# Editing an antibody Fv against a BadM/Rrf2 family regulator

The target is a BadM/Rrf2 family transcriptional regulator from Actinomycetes.

Target sequence: MHITARTDYALRAVLALAAADPATVTASALAAGEGMPLSFLKTILGELRGADLIVTQRGPERGYRLTRPATDISVGEVIRTVDGSLTDIRGEPAANASYEGTATHLRQVWMAADTAVQNIVDQVTLADVVTGNLPPHVRDLTG

Starting Fv, with heavy and light chains each numbered sequentially: VH: QVQLQESGAEVMKPGASVKISCKATGYDFTKYTMEWMKQRPGGGLEYIGEIYPFFGKGYYNEKFKGKATFTADTSSNTAYMQLSSLTSEDSAVYYCARGKRLLDYWGQGTTLTVSS VL: DIELTQSPATLSVTPGDSVSLSCRASQSVLEGFHWYQQKSHEPPRLLIKYADRLESGIPSRFSGSGSGTDFTLSINSVETEDFGMYFCGQGLSDTITFGGGTKLEIK

Predicted complex (target, then binder):
């Protein structure tokens, strides 16, 4: 699996929004606070808004906030929002890979790996990351 | 339609062990944790722990370590809880529930009676 | 563990009354907070998720509010089918915890 700069920044942006909730955060504050290029961040925020993961607010509370509680949004959902699907992590869906000869079983290996990644990132919420209270099975996999 | 079907009521003697089953239908069993709860007479709910069927490892409330053991069979979409060294304190209704820390579907409950 | 304290322990009401049930968490649960209903001889069922979101199939007379540590379940115009136990629960921490319950009973 390859996490693009776009996906990395999207995750960092929504995590910052989760930490600030119910307060809003402006794009400039997100960029400054997370050390992100503002113009690139605005593109990412547009995609997240178009996917209904974040909303803008106007007036004195101008900025962005999450559309749903941080306990309801998974890391996997954010990844799929900005990169399409987890199977496109390597540029091509694992289920569509074609192999011959001694490599004929590699597709099944990649599909199994993709399934395992989905079962990890879909079980971790933005709240889990912000609080550091990661699921036990994630903690067990890391040393 | 998501359904969790637990095994039937059990009457056991002190010192015995019992295994309660929870068969899941209507969703991908490997995508959700299975949570286990205890409810004694008087109505209070206690969390026993959970198993994630994809990884097959159980995680326990400290209070129930050594008492409860979780397993899962992904070929039959069935989760199991074994309770060991039964005492009268283990007499309760036991629930399985589908979770991601939100218990959106519950089994019907399994009544366990431990009597001398 | 995050403790959840429900109050009152019992509410005796007449059908048609409006009521509120309270639950306080010992520390913030970031709206990883839910309400469950348990009628006599039935398993609990999810009523309100994430503090204020009504579960599918639950009548609109139920509503939830609050965030952080203080949460309220409201029932507008109690119906006879609403009597039973109500539990709050949090799923933010590793150990899921429940309140002691509020019994809603007929006066």
């Amino acid at each position: 699996m390859h996490i693009t700069a776009r996906t990395d920044y999207a995750l960092r942006a929504v995590l910052a929004l989760a930490a600030a909730d119910p307060a809003t955060v402006t794009a400039s504050a997100l960029a400054a606070g997370e050390g992100m290029p503002l113009s690139f961040l605005k593109t990412i925020l547009g995609e997240l808004r178009g996917a209904d993961l974040i909303v803008t607010q106007r007036g004195p509370e101008r900025g962005y906030r999450l559309t749903r509680p941080a306990t309801d949004i998974s890391v996997g959902e954010v990844i799929r929002t900005v990169d399409g699907s987890l199977t496109d992590i390597r540029g091509e869906p694992a289920a569509n890979a074609s192999y011959e000869g001694t490599a004929t079983h590699l597709r099944q290996v990649w599909m199994a790996a993709d399934t395992a990644v989905q079962n990890i990132v879909d079980q971790v919420t933005l709240a889990d990351v912000v609080t550091g209270n990661l699921p036990p099975h994630v903690r067990d996999l890391t040393g | 339609q998501v359904q969790l079907q637990e095994s039937g009521a059990e009457v056991m003697k002190p010192g015995a062990s019992v295994k309660i089953s929870c068969k899941a239908t209507g969703y991908d069993f490997t995508k959700y944790t299975m949570e286990w709860m205890k409810q004694r007479p008087g109505g209070g709910l206690e969390y026993i722990g959970e198993i994630y069927p994809f990884f097959g490892k159980g995680y326990y409330n400290e209070k129930f370590k050594g008492k409860a053991t979780f397993t899962a069979d992904t070929s039959s979409n069935t989760a199991y809880m074994q309770l060991s060294s039964l005492t009268s304190e283990d007499s309760a209704v036991y629930y399985c529930a589908r979770g991601k820390r939100l218990l959106d579907y519950w089994g019907q409950g399994t009544t366990l009676t431990v009597s001398s | 563990d995050i403790e959840l304290t429900q109050s009152p322990a019992t509410l005796s009401v007449t059908p048609g009354d409006s009521v509120s049930l309270s639950c306080r968490a010992s520390q913030s649960v970031l709206e990883g907070f839910h309400w469950y209903q348990q009628k006599s001889h039935e398993p609990p069922r999810l009523l309100i998720k994430y503090a204020d979101r009504l579960e599918s199939g639950i009548p609109s007379r139920f509503s939830g509010s609050g965030s952080g540590t203080d949460f309220t379940l409201s029932i507008n115009s109690v119906e006879t089918e609403d009597f039973g136990m109500y539990f709050c629960g949090q799923g933010l921490s590793d150990t899921i915890t429940f309140g002691g319950g509020t019994k809603l009973e007929i006066k």

All structures and effects on binding described here are a prediction model's estimates, presumably reasonable but not measured.

## Round 1: heavy Tyr52His, Phe55Glu and Lys57Arg

In the starting design, heavy Tyr52 hydrogen-bonds to target Asn119 and lies against Gln123 and His137. Heavy Phe55 also meets target His137, and heavy Lys57 forms a salt bridge with target Asp140.

The variant is a far poorer predicted binder and cannot be placed reliably. Replacing two large rings around target His137 may be costly, but the edits cannot be separated.

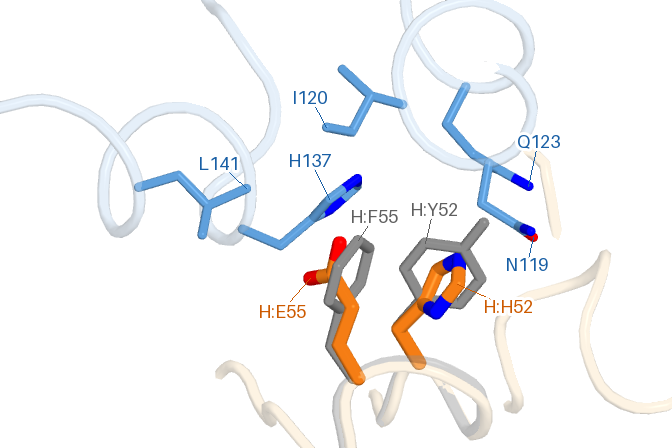
Heavy Tyr52His and Phe55Glu overlaid on the earlier pose, with old side chains gray, new ones orange and target residues, including Asn119, Gln123 and His137, blue. These views use one predicted model apiece and draw its polar contacts as dashes; some don't hold up in repeat predictions, and the text doesn't count them.

## Round 2: heavy Tyr52Lys and Tyr59Trp, light Ser93Gly

Heavy Tyr52 changes again, alongside heavy Tyr59, which rests against target Pro136, His137 and Asp140 and hydrogen-bonds to that aspartate. Light Ser93 only grazes target Asn133.

This combination is computed to be strongly unfavorable. No dependable pose emerges, and the loss of either tyrosine could be responsible.

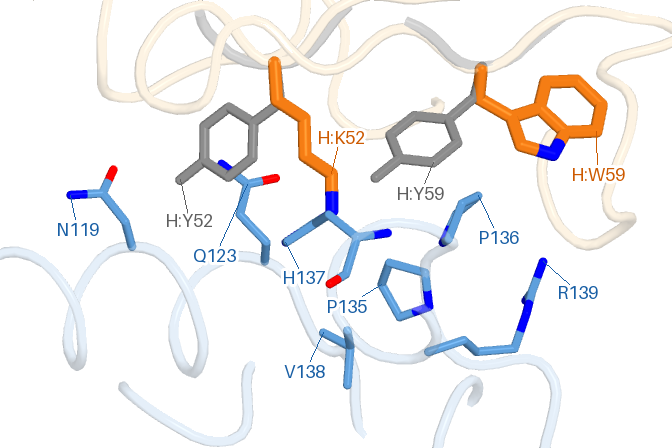
Heavy Tyr52Lys and Tyr59Trp overlaid on the earlier pose, near target Asn119, Gln123, Pro136 and His137.

## Round 3: heavy Tyr59Val

A single edit puts a small, branched side chain where heavy Tyr59 meets target Pro136, His137 and Asp140.

The result is a much poorer predicted binder with an uncertain placement. Valine is probably too short to cover this patch, and it has no hydroxyl to offer the aspartate.

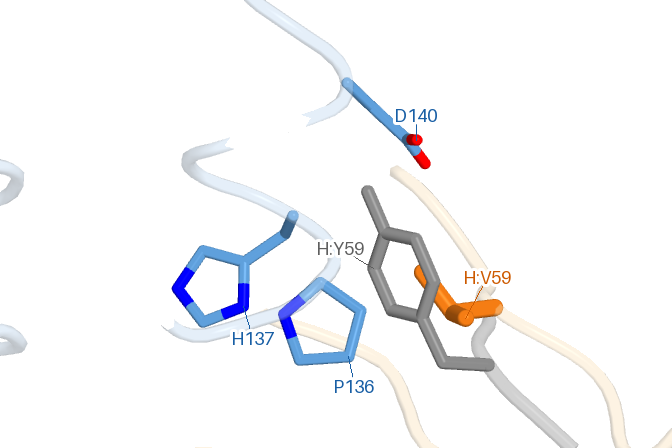
Heavy Tyr59Val beside target Pro136, His137 and Asp140.

## Round 4: heavy Tyr59Asn

The same tyrosine, with its hydrogen bond to target Asp140, becomes a polar asparagine.

The edit is computed to be highly unfavorable, and the complex is again unresolved. A short hydrogen-bond donor apparently cannot replace the ring's reach and surface.

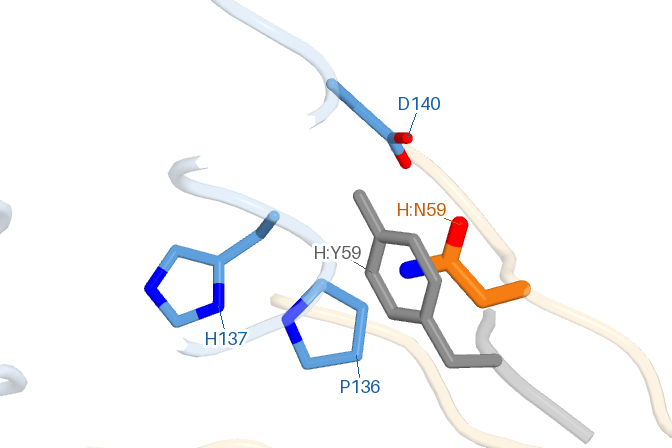
Heavy Tyr59Asn with target Pro136, His137 and Asp140.

## Round 5: heavy Phe54Trp

Heavy Phe54, in CDR-H2, lies against Thr115, Ala116 and Asn119 on a target helix. Tryptophan enlarges the ring system.

This variant is a far better predicted binder and becomes the running best. Heavy Trp54 contacts target Ala116 and Asn119 but not Thr115. Elsewhere, heavy Lys31 gains a hydrogen bond to target Asn119, and heavy Arg101 bonds to the backbone of target Gln123 and touches Thr125.

Heavy Tyr52 loses its bond to the target Asn119 side chain, heavy Lys100 leaves target Gln123, and light Tyr50 leaves target Thr71. Since the tryptophan itself finds no new partner, the benefit may come from the Fv settling differently along the helix.

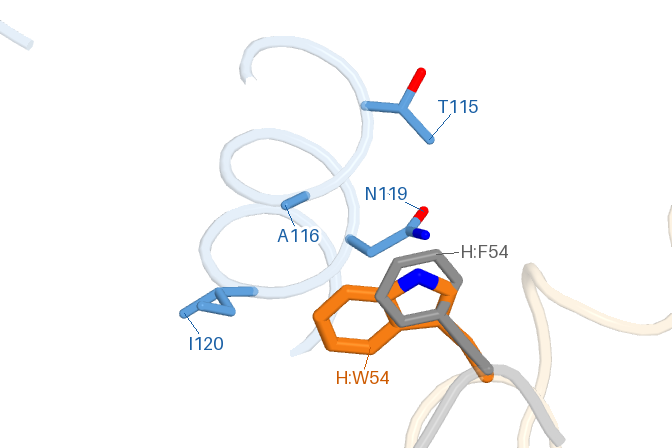
Heavy Phe54Trp beside target Thr115, Ala116, Asn119 and Ile120.

## Round 6: light Arg53Tyr

In the running best, light Arg53 of CDR-L2 leans on target Pro69.

Tyrosine here makes a much poorer predicted binder, with no trustworthy pose. The proline contact alone does not explain this, though a flexible, positive side chain may suit a loop that carries target Asp72.

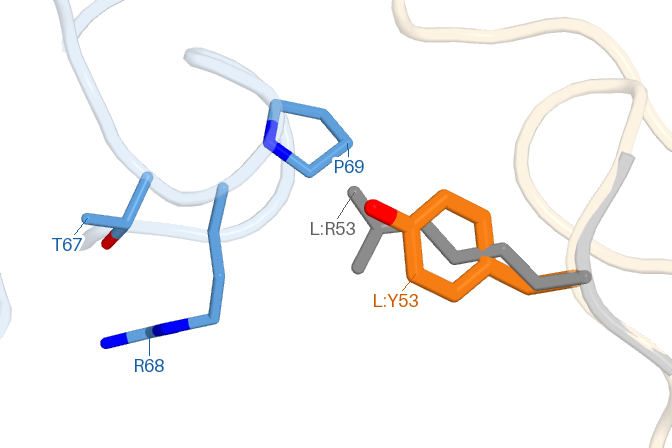
Light Arg53Tyr overlaid on the earlier pose, near target Thr67, Arg68 and Pro69.

## Round 7: heavy Lys57Asn and Lys100Val

Both edits remove a positive charge. Heavy Lys57 pairs with target Asp140, while heavy Lys100 just brushes target Pro136.

Together they are computed to be strongly unfavorable, leaving the binding mode unclear. The lost salt bridge is a plausible cause, although neither edit is tested alone.

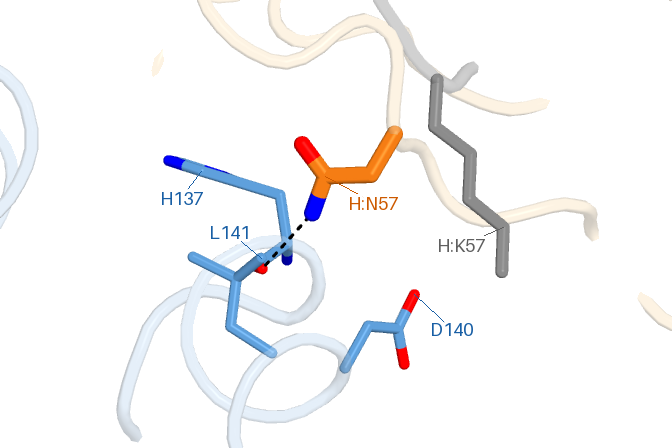
Heavy Lys57Asn near target His137, Asp140 and Leu141.

## Round 8: heavy Tyr52Phe and Tyr59Trp, light Tyr50Arg

Three hydrogen-bonding tyrosines change. Heavy Tyr52 bonds to the backbone of target Asn119, heavy Tyr59 to target Asp140, and light Tyr50 to target Asp72 while also touching Pro69.

The variant is a far poorer predicted binder. Heavy Phe52 sits against target Asn119, Gln123 and His137 without the hydrogen bond, and heavy Trp59 retains only target Pro136. Light Arg50 forms a salt bridge with target Asp72 but gives up Pro69, while heavy Phe55 picks up target Asp140. The new contacts seemingly fail to offset those lost at heavy 59 and light 50.

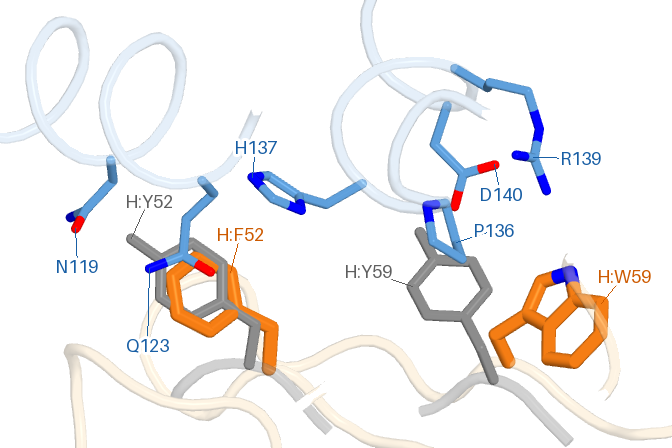
Heavy Tyr52Phe and Tyr59Trp among target Asn119, Gln123, Pro136, His137 and Asp140.

## Round 9: heavy Phe55Tyr and Tyr59Gln, light Ser93Gly

Heavy Phe55 contacts target His137 and Leu141, heavy Tyr59 spans target Pro136, His137 and Asp140, and light Ser93 skims target Asn133.

These edits are computed to be very unfavorable and yield no reliable complex. That fits the earlier replacements of heavy Tyr59, though the other edits may contribute.

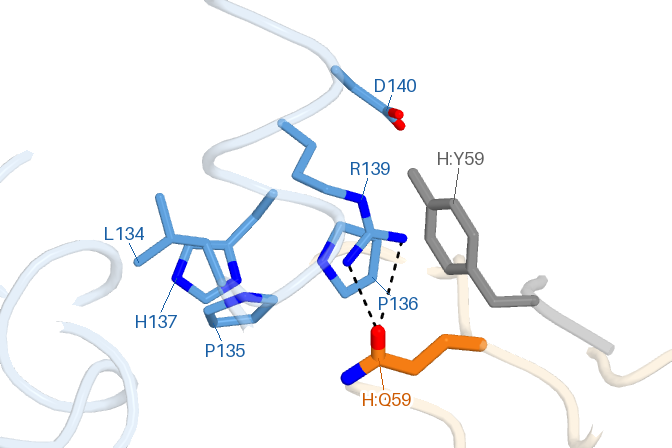
Heavy Tyr59Gln near target Pro136, His137, Arg139 and Asp140.

## Round 10: light Gly32Glu

Light Gly32, in CDR-L1, makes only marginal contact with target Thr71.

With glutamate, the Fv is a much poorer predicted binder whose position is uncertain. The added side chain may crowd the target loop or bring negative charge too near its Asp72.

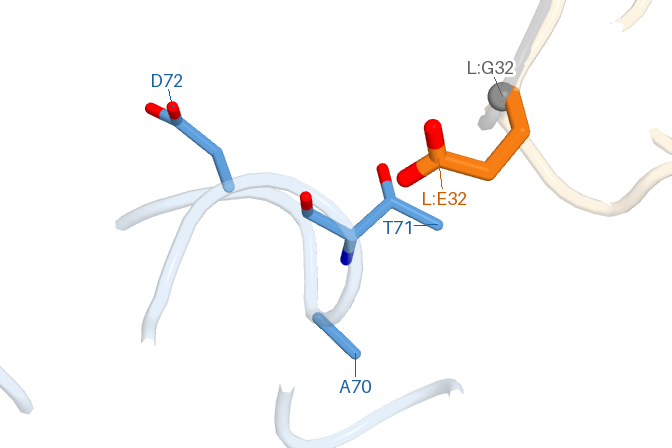
Light Gly32Glu overlaid on the earlier pose, beside target Ala70, Thr71 and Asp72.

## Round 11: heavy Glu50Tyr, light Tyr50Val and Leu92Ala

Light Tyr50 engages target Pro69 and Asp72. The other two make faint contacts, heavy Glu50 with target Pro136 and light Leu92 with target Thr71, Ala127, Thr131 and Asn133.

The set is computed to be highly unfavorable, without a settled pose. Valine cannot keep the hydrogen bond to target Asp72, which may matter, as may the added bulk at heavy 50.

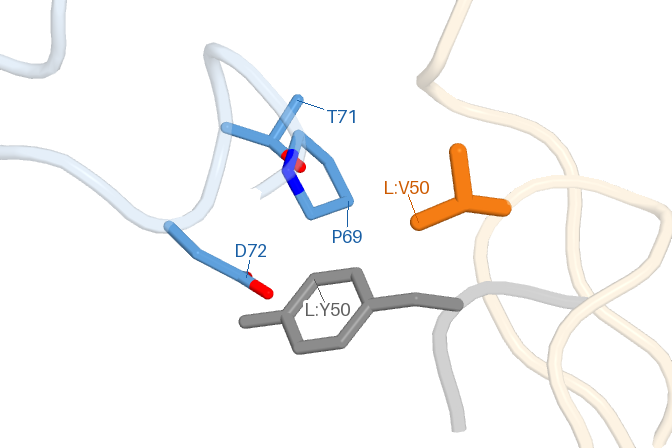
Light Tyr50Val with target Pro69, Thr71 and Asp72.

## Round 12: heavy Tyr52Phe, light Glu31Lys

Heavy Tyr52 bonds to the backbone of target Asn119 and touches Gln123 and His137. Light Glu31 rests on target Pro69, close to the similarly charged target Asp21.

The pair gives a better predicted binder and is carried forward as the running best. Heavy Phe52 contacts target Asn119, Gln123 and His137 without a hydroxyl, and light Lys31 stays on target Pro69. Heavy Lys31 gains a hydrogen bond to target Gln118, while light Tyr50 and Arg53 regain target Thr71 and Arg68, respectively.

Relief of charge repulsion is a likely contributor, though neither edit is isolated. Phenylalanine is tolerated here, suggesting that round 8 suffers mainly from its other edits.

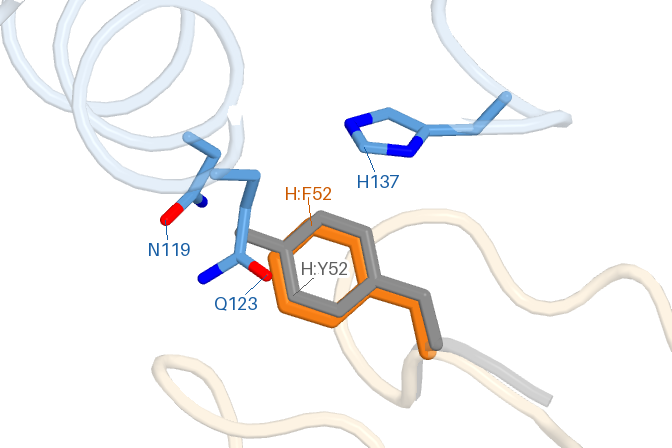
Heavy Tyr52Phe beside target Asn119, Gln123 and His137.

## Round 13: heavy Phe52Gly, light Leu30Ile

Glycine removes the heavy Phe52 ring from among target Asn119, Gln123 and His137. Light Leu30 is only just in reach of target Ala127 and Thr131.

A far poorer predicted binder results, with no clear placement. The gap left by the ring seems a likelier cause than the conservative light-chain edit.

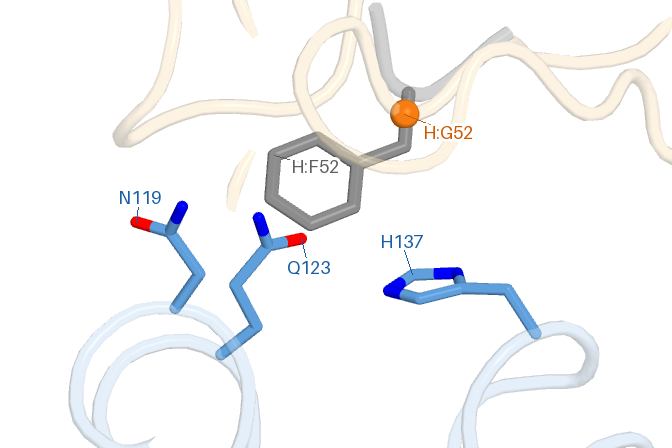
Heavy Phe52Gly with target Asn119, Gln123 and His137.

## Round 14: heavy Thr33Arg, light Tyr50His and Thr95Leu

Heavy Thr33 scarcely reaches target Gln123. Light Tyr50 covers target Pro69, Thr71 and Asp72, bonding to the aspartate, and light Thr95 has no consistent target partner.

The combination is computed to be favorable and becomes the running best. Heavy Arg33 lies against target Gln123 and hydrogen-bonds to it. Light His50 keeps the tyrosine's contacts and adds a hydrogen bond to target Thr71, while light Leu95 remains unengaged.

Heavy Arg101 gains a bond to the backbone of target Asn133, and the backbone of light Lys31 bonds to target Thr71, although heavy Lys31 loses its bond to target Asn119. The added polar contacts plausibly explain the gain, but no single edit can be credited.

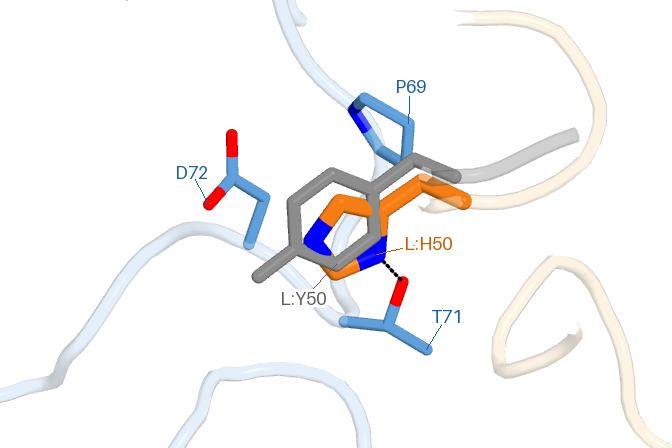
Light Tyr50His beside target Pro69, Thr71 and Asp72.

## The combined edits: heavy Thr33Arg, Tyr52Phe and Phe54Trp, light Glu31Lys, Tyr50His and Thr95Leu

The round 14 design is the best overall. It is a far better predicted binder than the start, and its interface is modelled with confidence.

Final sequences: VH: QVQLQESGAEVMKPGASVKISCKATGYDFTKYRMEWMKQRPGGGLEYIGEIFPWFGKGYYNEKFKGKATFTADTSSNTAYMQLSSLTSEDSAVYYCARGKRLLDYWGQGTTLTVSS VL: DIELTQSPATLSVTPGDSVSLSCRASQSVLKGFHWYQQKSHEPPRLLIKHADRLESGIPSRFSGSGSGTDFTLSINSVETEDFGMYFCGQGLSDLITFGGGTKLEIK

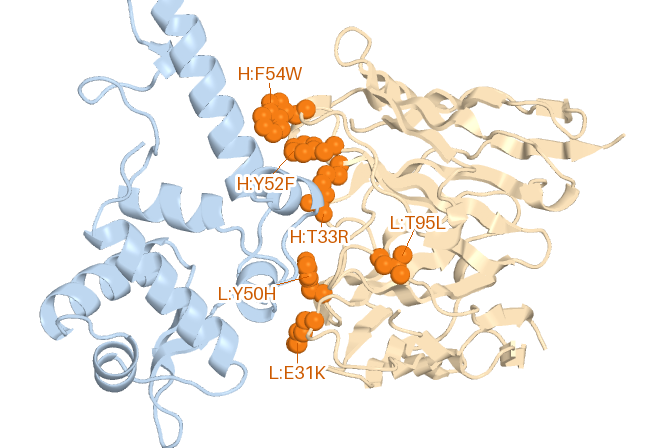
The whole final complex, with the target pale blue, the binder pale orange and side chains that differ from the start as orange spheres.

## What the predictions favor against this target

The predictions favor an aromatic CDR-H2 across the target's helical surface around Asn119 and His137. Tryptophan at heavy 54, against target Ala116 and Asn119, is the only improvement traced to a single edit. Heavy 52 accepts phenylalanine or tyrosine, and heavy Phe55 covers target His137, Asp140 and Leu141. Heavy 59 favors tyrosine, whose ring meets target Pro136 and whose hydroxyl can reach Asp140; every variant replacing it is a far poorer predicted binder.

Around these rings, the favored design matches charges. Heavy Lys57 pairs with target Asp140, heavy Arg101 with target Asp128, light Arg53 with target Asp72, and light Asp94 with target Arg139. At light 50, a hydrogen-bonding ring, histidine or tyrosine, suits the target loop from Pro69 to Asp72. Arginine at heavy 33 and lysine at light 31 also fit, though each is supported only in combination.

The predictions argue against shrinking heavy Tyr59, putting glutamate at light 32 or exchanging light Arg53 for tyrosine. With less certainty, since other edits accompany them, they also disfavor removing the ring at heavy 52 or light 50, or the positive charge at heavy 57.